Student: A tyrosine near the start of a helix stands out at this site on the target, a trafficking protein particle complex subunit from Paramecium. The binder is a 63-residue minibinder.

Target: MKNTIKYICLLDSKNVPIICRNYENFDEAYIELTINTQCDLIDLAYQISPNNGYMGQIGIMNELKIFGFMSMTENKIIMICTKEEKRPKDLLKQIYDLYKSYILNPFFEEKNLQDLLKKIDDCVNAYNYNDE

Starting binder: MDFKKDFKEFLKKLKSPNAKKEFRKLVKKYHKKVAKSGDKKELKDFVETVNFAQEFLLNVLKN

Co-folded model of the target and the binder:
Amino acid sequence: MKNTIKYICLLDSKNVPIICRNYENFDEAYIELTINTQCDLIDLAYQISPNNGYMGQIGIMNELKIFGFMSMTENKIIMICTKEEKRPKDLLKQIYDLYKSYILNPFFEEKNLQDLLKKIDDCVNAYNYNDE
Amino acid sequence: MDFKKDFKEFLKKLKSPNAKKEFRKLVKKYHKKVAKSGDKKELKDFVETVNFAQEFLLNVLKN
């Protein structure tokens, strides 16, 4: 069990958080600073070299790694991980695919995100156990 | 790049309720300058500097 994933934030194209999962009990006020800063840096990198998908490690927070993902619709995923995490590319893609399925589902109310959050948590748990 | 100088001045005038907003304004000020240059080396240097400043600010606000 590696348990490397500590925080996940999915944002819309205007950098407004849609989904936040806090697995390490971080103070939300301090995470907000980090998320805002990293979103601004992603936007700058994208302006200079437009490229969608997994962005690799984009920053650091104390002793934690920050990874980024930018979709073609300019949704962002920011993921904060321990130093042991090297490449959470597949997890980031899985989380985005879950979100896509959620917003395209006509039978689910957008205000009630609990099913999506549980699926994301299940993905994170499976990743931490290396079930494959 | 004068981002480091401006960040030090920002810290001298820091008011806790506005700290996150003022830091973001500072980052955006230099965001435009780096974007106009299009230089990948300058981008990398700016990203590293901002990440350092972010971590420093988090420690200041924590205390």
């Amino acid at each position: 069990m590696k348990n490397t994933i500590k925080y996940i934030c999915l944002l819309d194209s205007k950098n407004v958080p849609i989904i936040c999962r806090n697995y390490e009990n971080f103070d939300e006020a301090y995470i907000e600073l980090t998320i805002n800063t990293q979103c601004d840096l992603i936007d700058l990198a994208y302006q200079i070299s437009p490229n969608n998908g997994y962005m690799g490690q984009i920053g650091i927070m104390n002793e934690l790694k920050i990874f980024g993902f930018m979709s073609m619709t300019e949704n962002k995923i920011i993921m904060i991980c321990t130093k042991e995490e090297k490449r959470p590319k597949d997890l980031l893609k899985q989380i985005y695919d879950l979100y896509k399925s959620y917003i395209l589902n006509p039978f689910f109310e957008e205000k009630n995100l609990q099913d999506l959050l549980k699926k994301i948590d299940d993905c994170v748990n499976a990743y931490n156990y290396n079930d494959e | 790049m004068d981002f480091k100088k401006d960040f030090k001045e920002f810290l001298k005038k820091l008011k806790s309720p506005n700290a996150k907003k003022e830091f973001r304004k500072l980052v955006k000020k230099y965001h435009k300058k780096v974007a106009k240059s299009g230089d990948k080396k300058e981008l990398k240097d700016f990203v590293e500097t901002v990440n350092f400043a972010q971590e420093f600010l988090l420690n200041v606000l924590k205390n």

How do they fit together?

Tutor: All structures and binding effects here are predictions; none is measured. That tyrosine, Y30, lies on a target helix that continues through L33, D40, L41 and L44, beside a strand running from I58 to M61. The binder's second helix follows the target helix, while its third also reaches the strand. Each variant is compared with the incumbent, the leading design at that point.

Student: What does E55I do to the starting binder?

Tutor: It is predicted to bind more weakly. E55, on the third helix, touches target N62 and hydrogen-bonds to its backbone. The variant has no reliable pose, but isoleucine's side chain cannot form that bond, which may explain the loss.

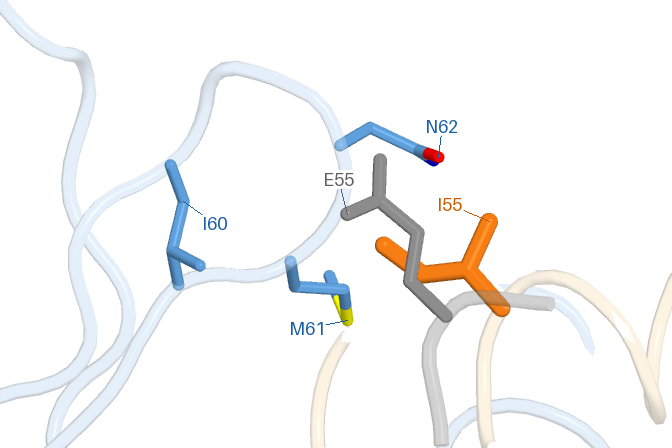
E55I near target I60, M61 and N62, with the old side chain gray, the new one orange and target residues blue. Only one of the repeated predictions is pictured each time, with dashes for its possible hydrogen bonds; the description keeps to bonds found in a majority of the models.

Student: And A19S, on the second helix?

Tutor: Predicted binding is essentially unchanged, so the starting design stays. A19 has no consistent contact with the target, so a hydroxyl there may have little to gain. The variant's placement is uncertain, however.

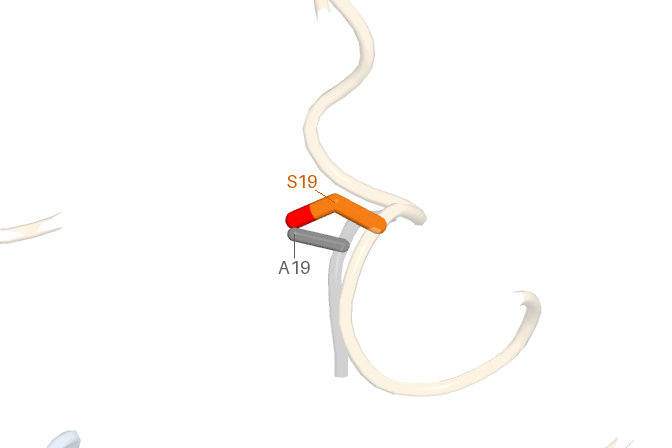
A19S, with no target residue near enough to be drawn.

Student: How about H31A?

Tutor: This variant is predicted to bind far more tightly and becomes the incumbent. H31, on the second helix, lies against target D43 and L44 and hydrogen-bonds to Q47. Alanine keeps only the L44 contact, while binder K28 now rests against target D40. I infer that the ring crowds this spot, and that a methyl group lets the helices settle together well enough to outweigh the lost bond.

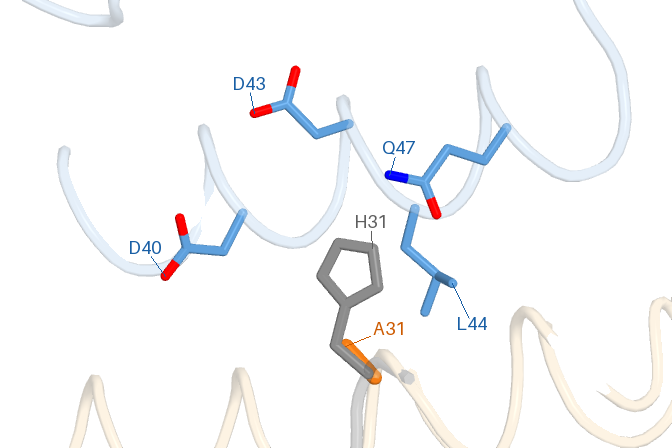
H31A beside target D40, D43, L44 and Q47.

Student: With A31 in place, what happens with N51Y?

Tutor: The swap is computed to be strongly unfavorable. N51, on the third helix, hydrogen-bonds to target Q38 and the backbone of I58, bridging helix and strand. Tyrosine leaves the complex without a dependable model. Its ring probably cannot fit where a compact amide reaches both partners.

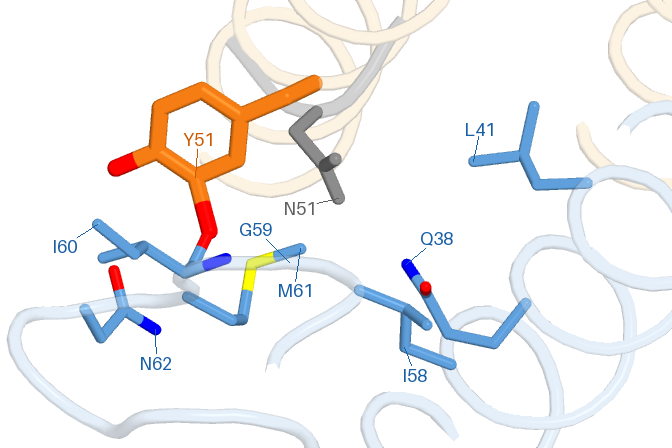
N51Y among target Q38, L41 and I58 through N62.

Student: What about its neighbor, with V50M?

Tutor: That is predicted to bind much more weakly. Binder V50 sits against target L41, and the methionine version cannot be placed with confidence. Both side chains are nonpolar, so I suspect shape: the space may suit a short, branched residue better than a long one.

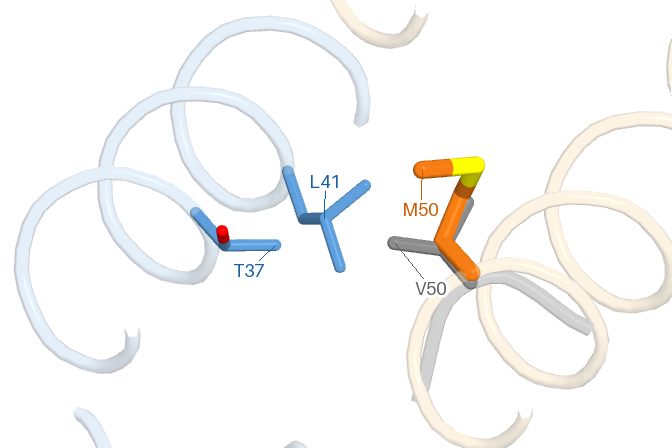
V50M next to target T37 and L41.

Student: How does F23V+R24S fare?

Tutor: The pair is computed to be highly unfavorable. On the second helix, F23 covers target L33 and T37, while R24 lies along N36 and forms a salt bridge with D40. No trustworthy pose emerges. Shrinking both plausibly sacrifices nonpolar burial and charge pairing, but their effects cannot be separated.

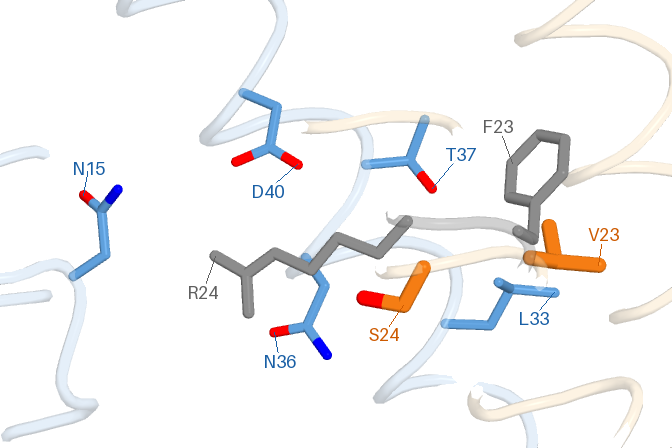
F23V+R24S laid onto the earlier design's pose, near target L33, N36, T37 and D40.

Student: And A31L?

Tutor: Predicted binding is far weaker. Binder A31 touches target L44, and with leucine the arrangement is unresolved. Leucine against leucine sounds suitable, yet both histidine and leucine trail alanine here, which suggests that space is the limit.

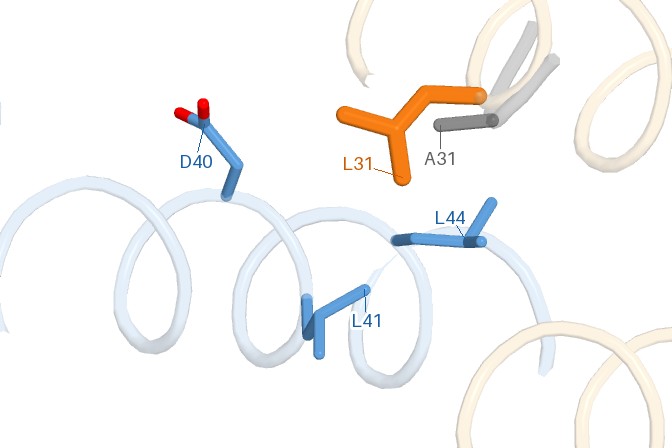
A31L facing target D40, L41 and L44.

Student: What does L43I do?

Tutor: It is computed to be very unfavorable. L43, on the third helix, nestles against target L44, A45 and I48, and isoleucine loses A45. Binder A31 and V34 also lose target L44, and F46 loses L41, although R24 gains a hydrogen bond to N36. Moving the branch nearer the backbone seems to disturb the whole nonpolar cluster.

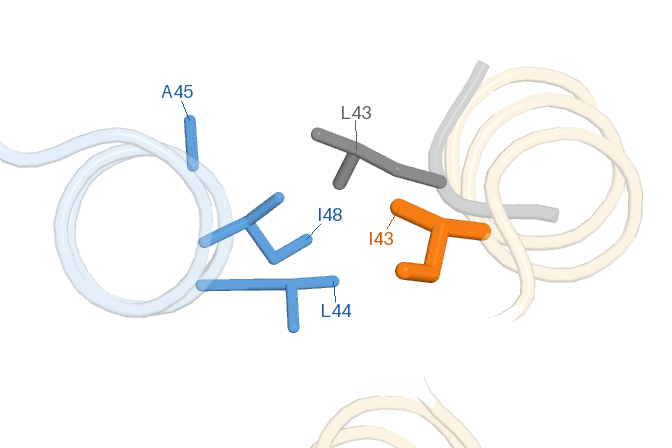
L43I against target L44, A45 and I48.

Student: What about R24Y?

Tutor: It is predicted to bind about as tightly, and the incumbent stands. Binder R24's salt bridge with target D40 disappears, but tyrosine leans on L33 and N36 and hydrogen-bonds to N36. Binder K20 loses its L33 contact. The gains and losses apparently balance, so this salt bridge looks replaceable.

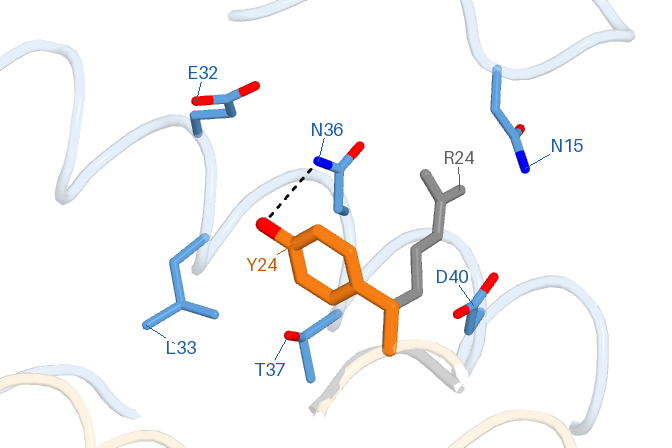
R24Y near target E32, L33, N36, T37 and D40.

Student: And E55P?

Tutor: The model predicts much weaker binding. Binder E55 hydrogen-bonds to the backbone of target N62, whereas the proline variant has no credible pose. Like isoleucine, proline lacks a polar side chain. It also lacks the backbone NH that a helix needs, which may explain the larger penalty.

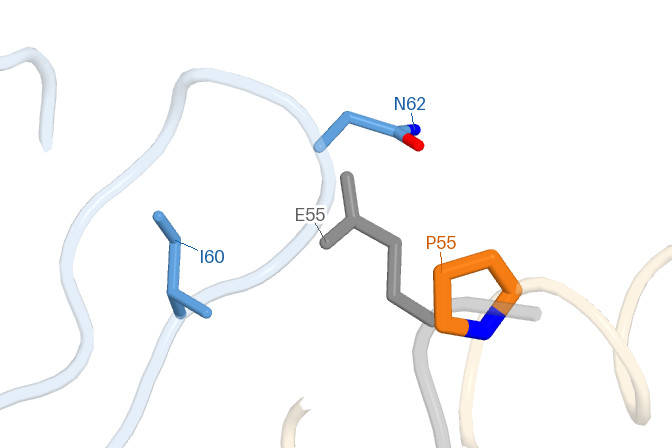
E55P laid onto the earlier design's pose, beside target I60 and N62.

Student: What comes of R24K+V34F?

Tutor: Together they are computed to be strongly unfavorable. Binder R24 contacts target N36 and D40, and V34, further along the second helix, touches L44. The new contacts cannot be read reliably. Lysine keeps the charge, and position 24 tolerates tyrosine, so I suspect crowding by phenylalanine, though neither swap is isolated.

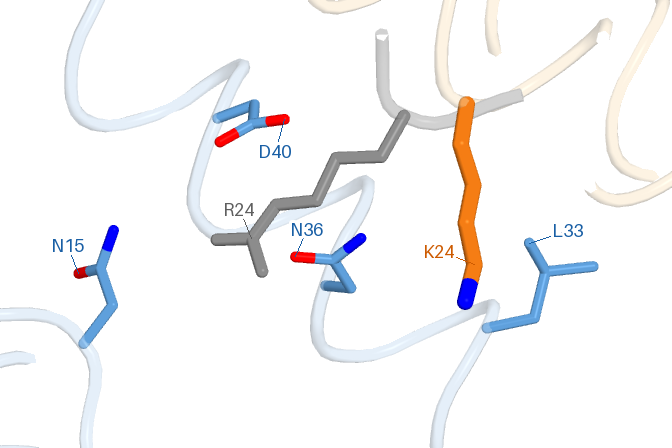
R24K near target N15, L33, N36 and D40.

Student: How does K28Y turn out?

Tutor: It is predicted to bind far more weakly. K28, on the second helix, lies against target D40, while tyrosine finds no lasting contact. A flexible, positive side chain presumably suits that acidic spot better than a neutral ring.

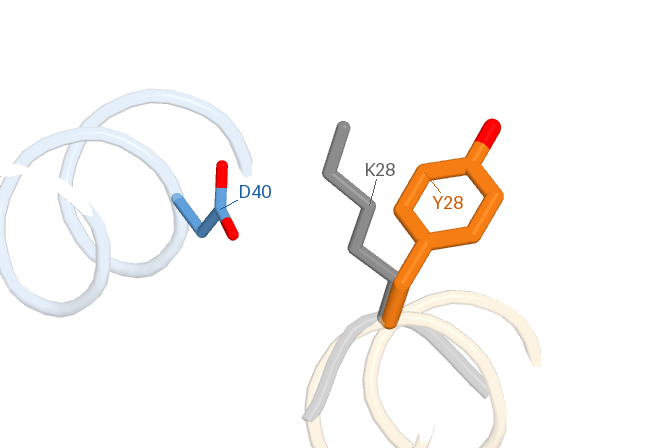
K28Y with target D40.

Student: And V34H?

Tutor: This swap is computed to be markedly unfavorable. Binder V34 gives target L44 a small nonpolar partner, and histidine yields no convincing placement. Both variants with a ring here suffer, consistent with limited room, and histidine's polarity may add to the cost.

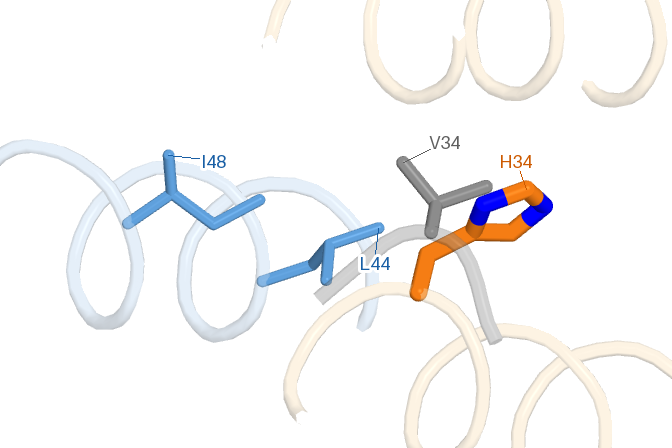
V34H beside target L44 and I48.

Student: What happens with L58Y?

Tutor: It is predicted to bind more tightly, making it the new incumbent. L58, late in the third helix, touches target Y30, L33 and M61, and tyrosine keeps Y30 and M61. Binder N59 gains a hydrogen bond to target N62, while Q54 loses one to the backbone of I60. A broad ring may fit the aromatic and methionine surface better, though these contacts alone do not explain the gain.

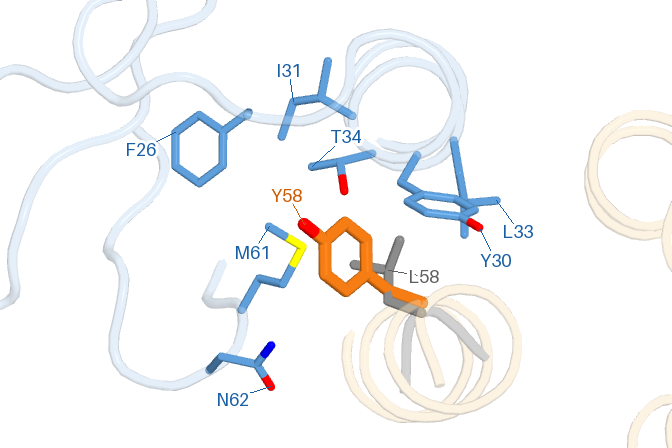
L58Y among target F26, Y30, L33, M61 and N62.

Student: Building on Y58, what does V47M+E55Q do?

Tutor: The pair is computed to be favorable, and both swaps join the incumbent. On the third helix, V47 touches target L41, and methionine keeps that while reaching I58. Q55 retains E55's hydrogen bond to the backbone of target N62 and lies against I60 and N62. Binder N51 and Q54 both gain hydrogen bonds to the I60 backbone. The helix seems to engage the strand more fully, but neither swap can take the credit alone.

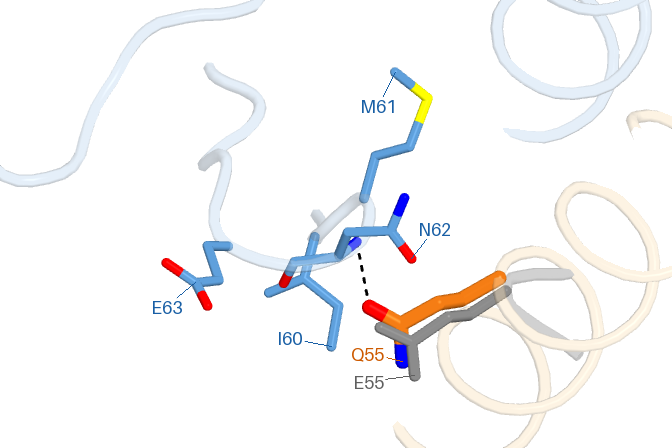
E55Q beside target I60, M61, N62 and E63.

Student: And A35G+Y58L?

Tutor: That variant is predicted to bind more weakly, so neither swap is kept. Binder position 35 only grazes target L44, Q47 and I48 with either residue. Leucine at 58 keeps target Y30 but trades M61 for L33. Binder A31 loses L44, N59 loses its bond to N62, and L61 loses Y30. This agrees with the earlier preference for tyrosine, though glycine may also loosen the second helix.

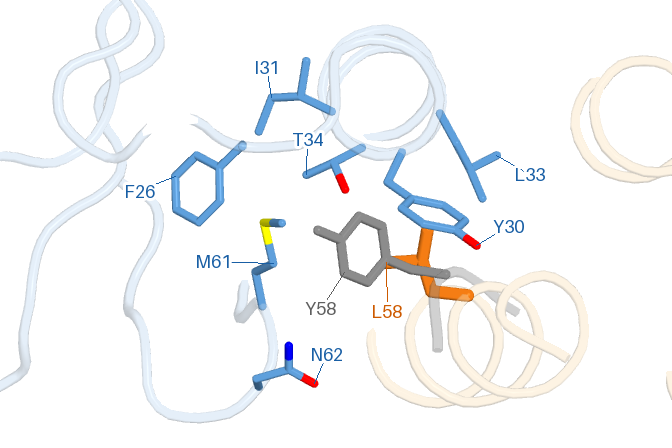
Y58L near target F26, Y30, L33, M61 and N62.

Student: Which design leads overall?

Tutor: The one carrying H31A+V47M+E55Q+L58Y. It is predicted to bind far more tightly than the start, and its interface is modelled with confidence.

Final binder: MDFKKDFKEFLKKLKSPNAKKEFRKLVKKYAKKVAKSGDKKELKDFMETVNFAQQFLYNVLKN

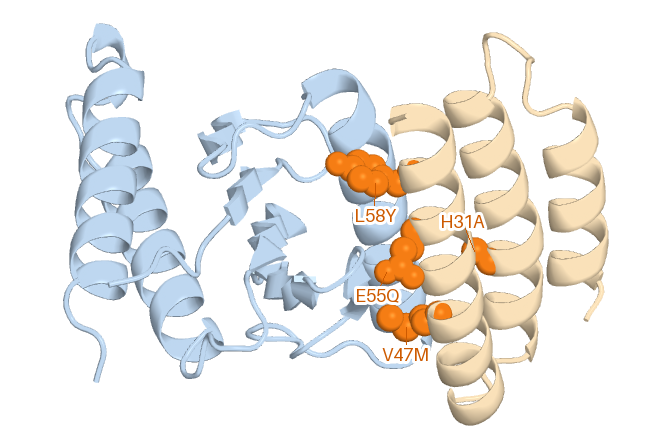
The final complex, with the target pale blue, the binder pale orange and side chains that differ from the start as orange spheres.

Student: So what does this target want from a binder?

Tutor: The predictions favor a closely fitted nonpolar cluster around target L41 and L44: alanine at binder 31, valine at 34 and 50, and leucine at 43, with F46 alongside. Near target Y30 and M61, they favor tyrosine at 58, while binder F23 and L57 cover L33.

Along the target strand and N62, they favor side chains that hydrogen-bond to the backbone, as binder N51, Q54 and Q55 do. Glutamine at 55 and the longer methionine at 47 are supported only as a pair. Opposite target D40, lysine at 28 is preferred, while position 24 accepts arginine or tyrosine.

They argue against extra bulk at binder 31, 34, 50 and 51, isoleucine at 43, tyrosine at 28, isoleucine or proline at 55, and shrinking 23 and 24 together.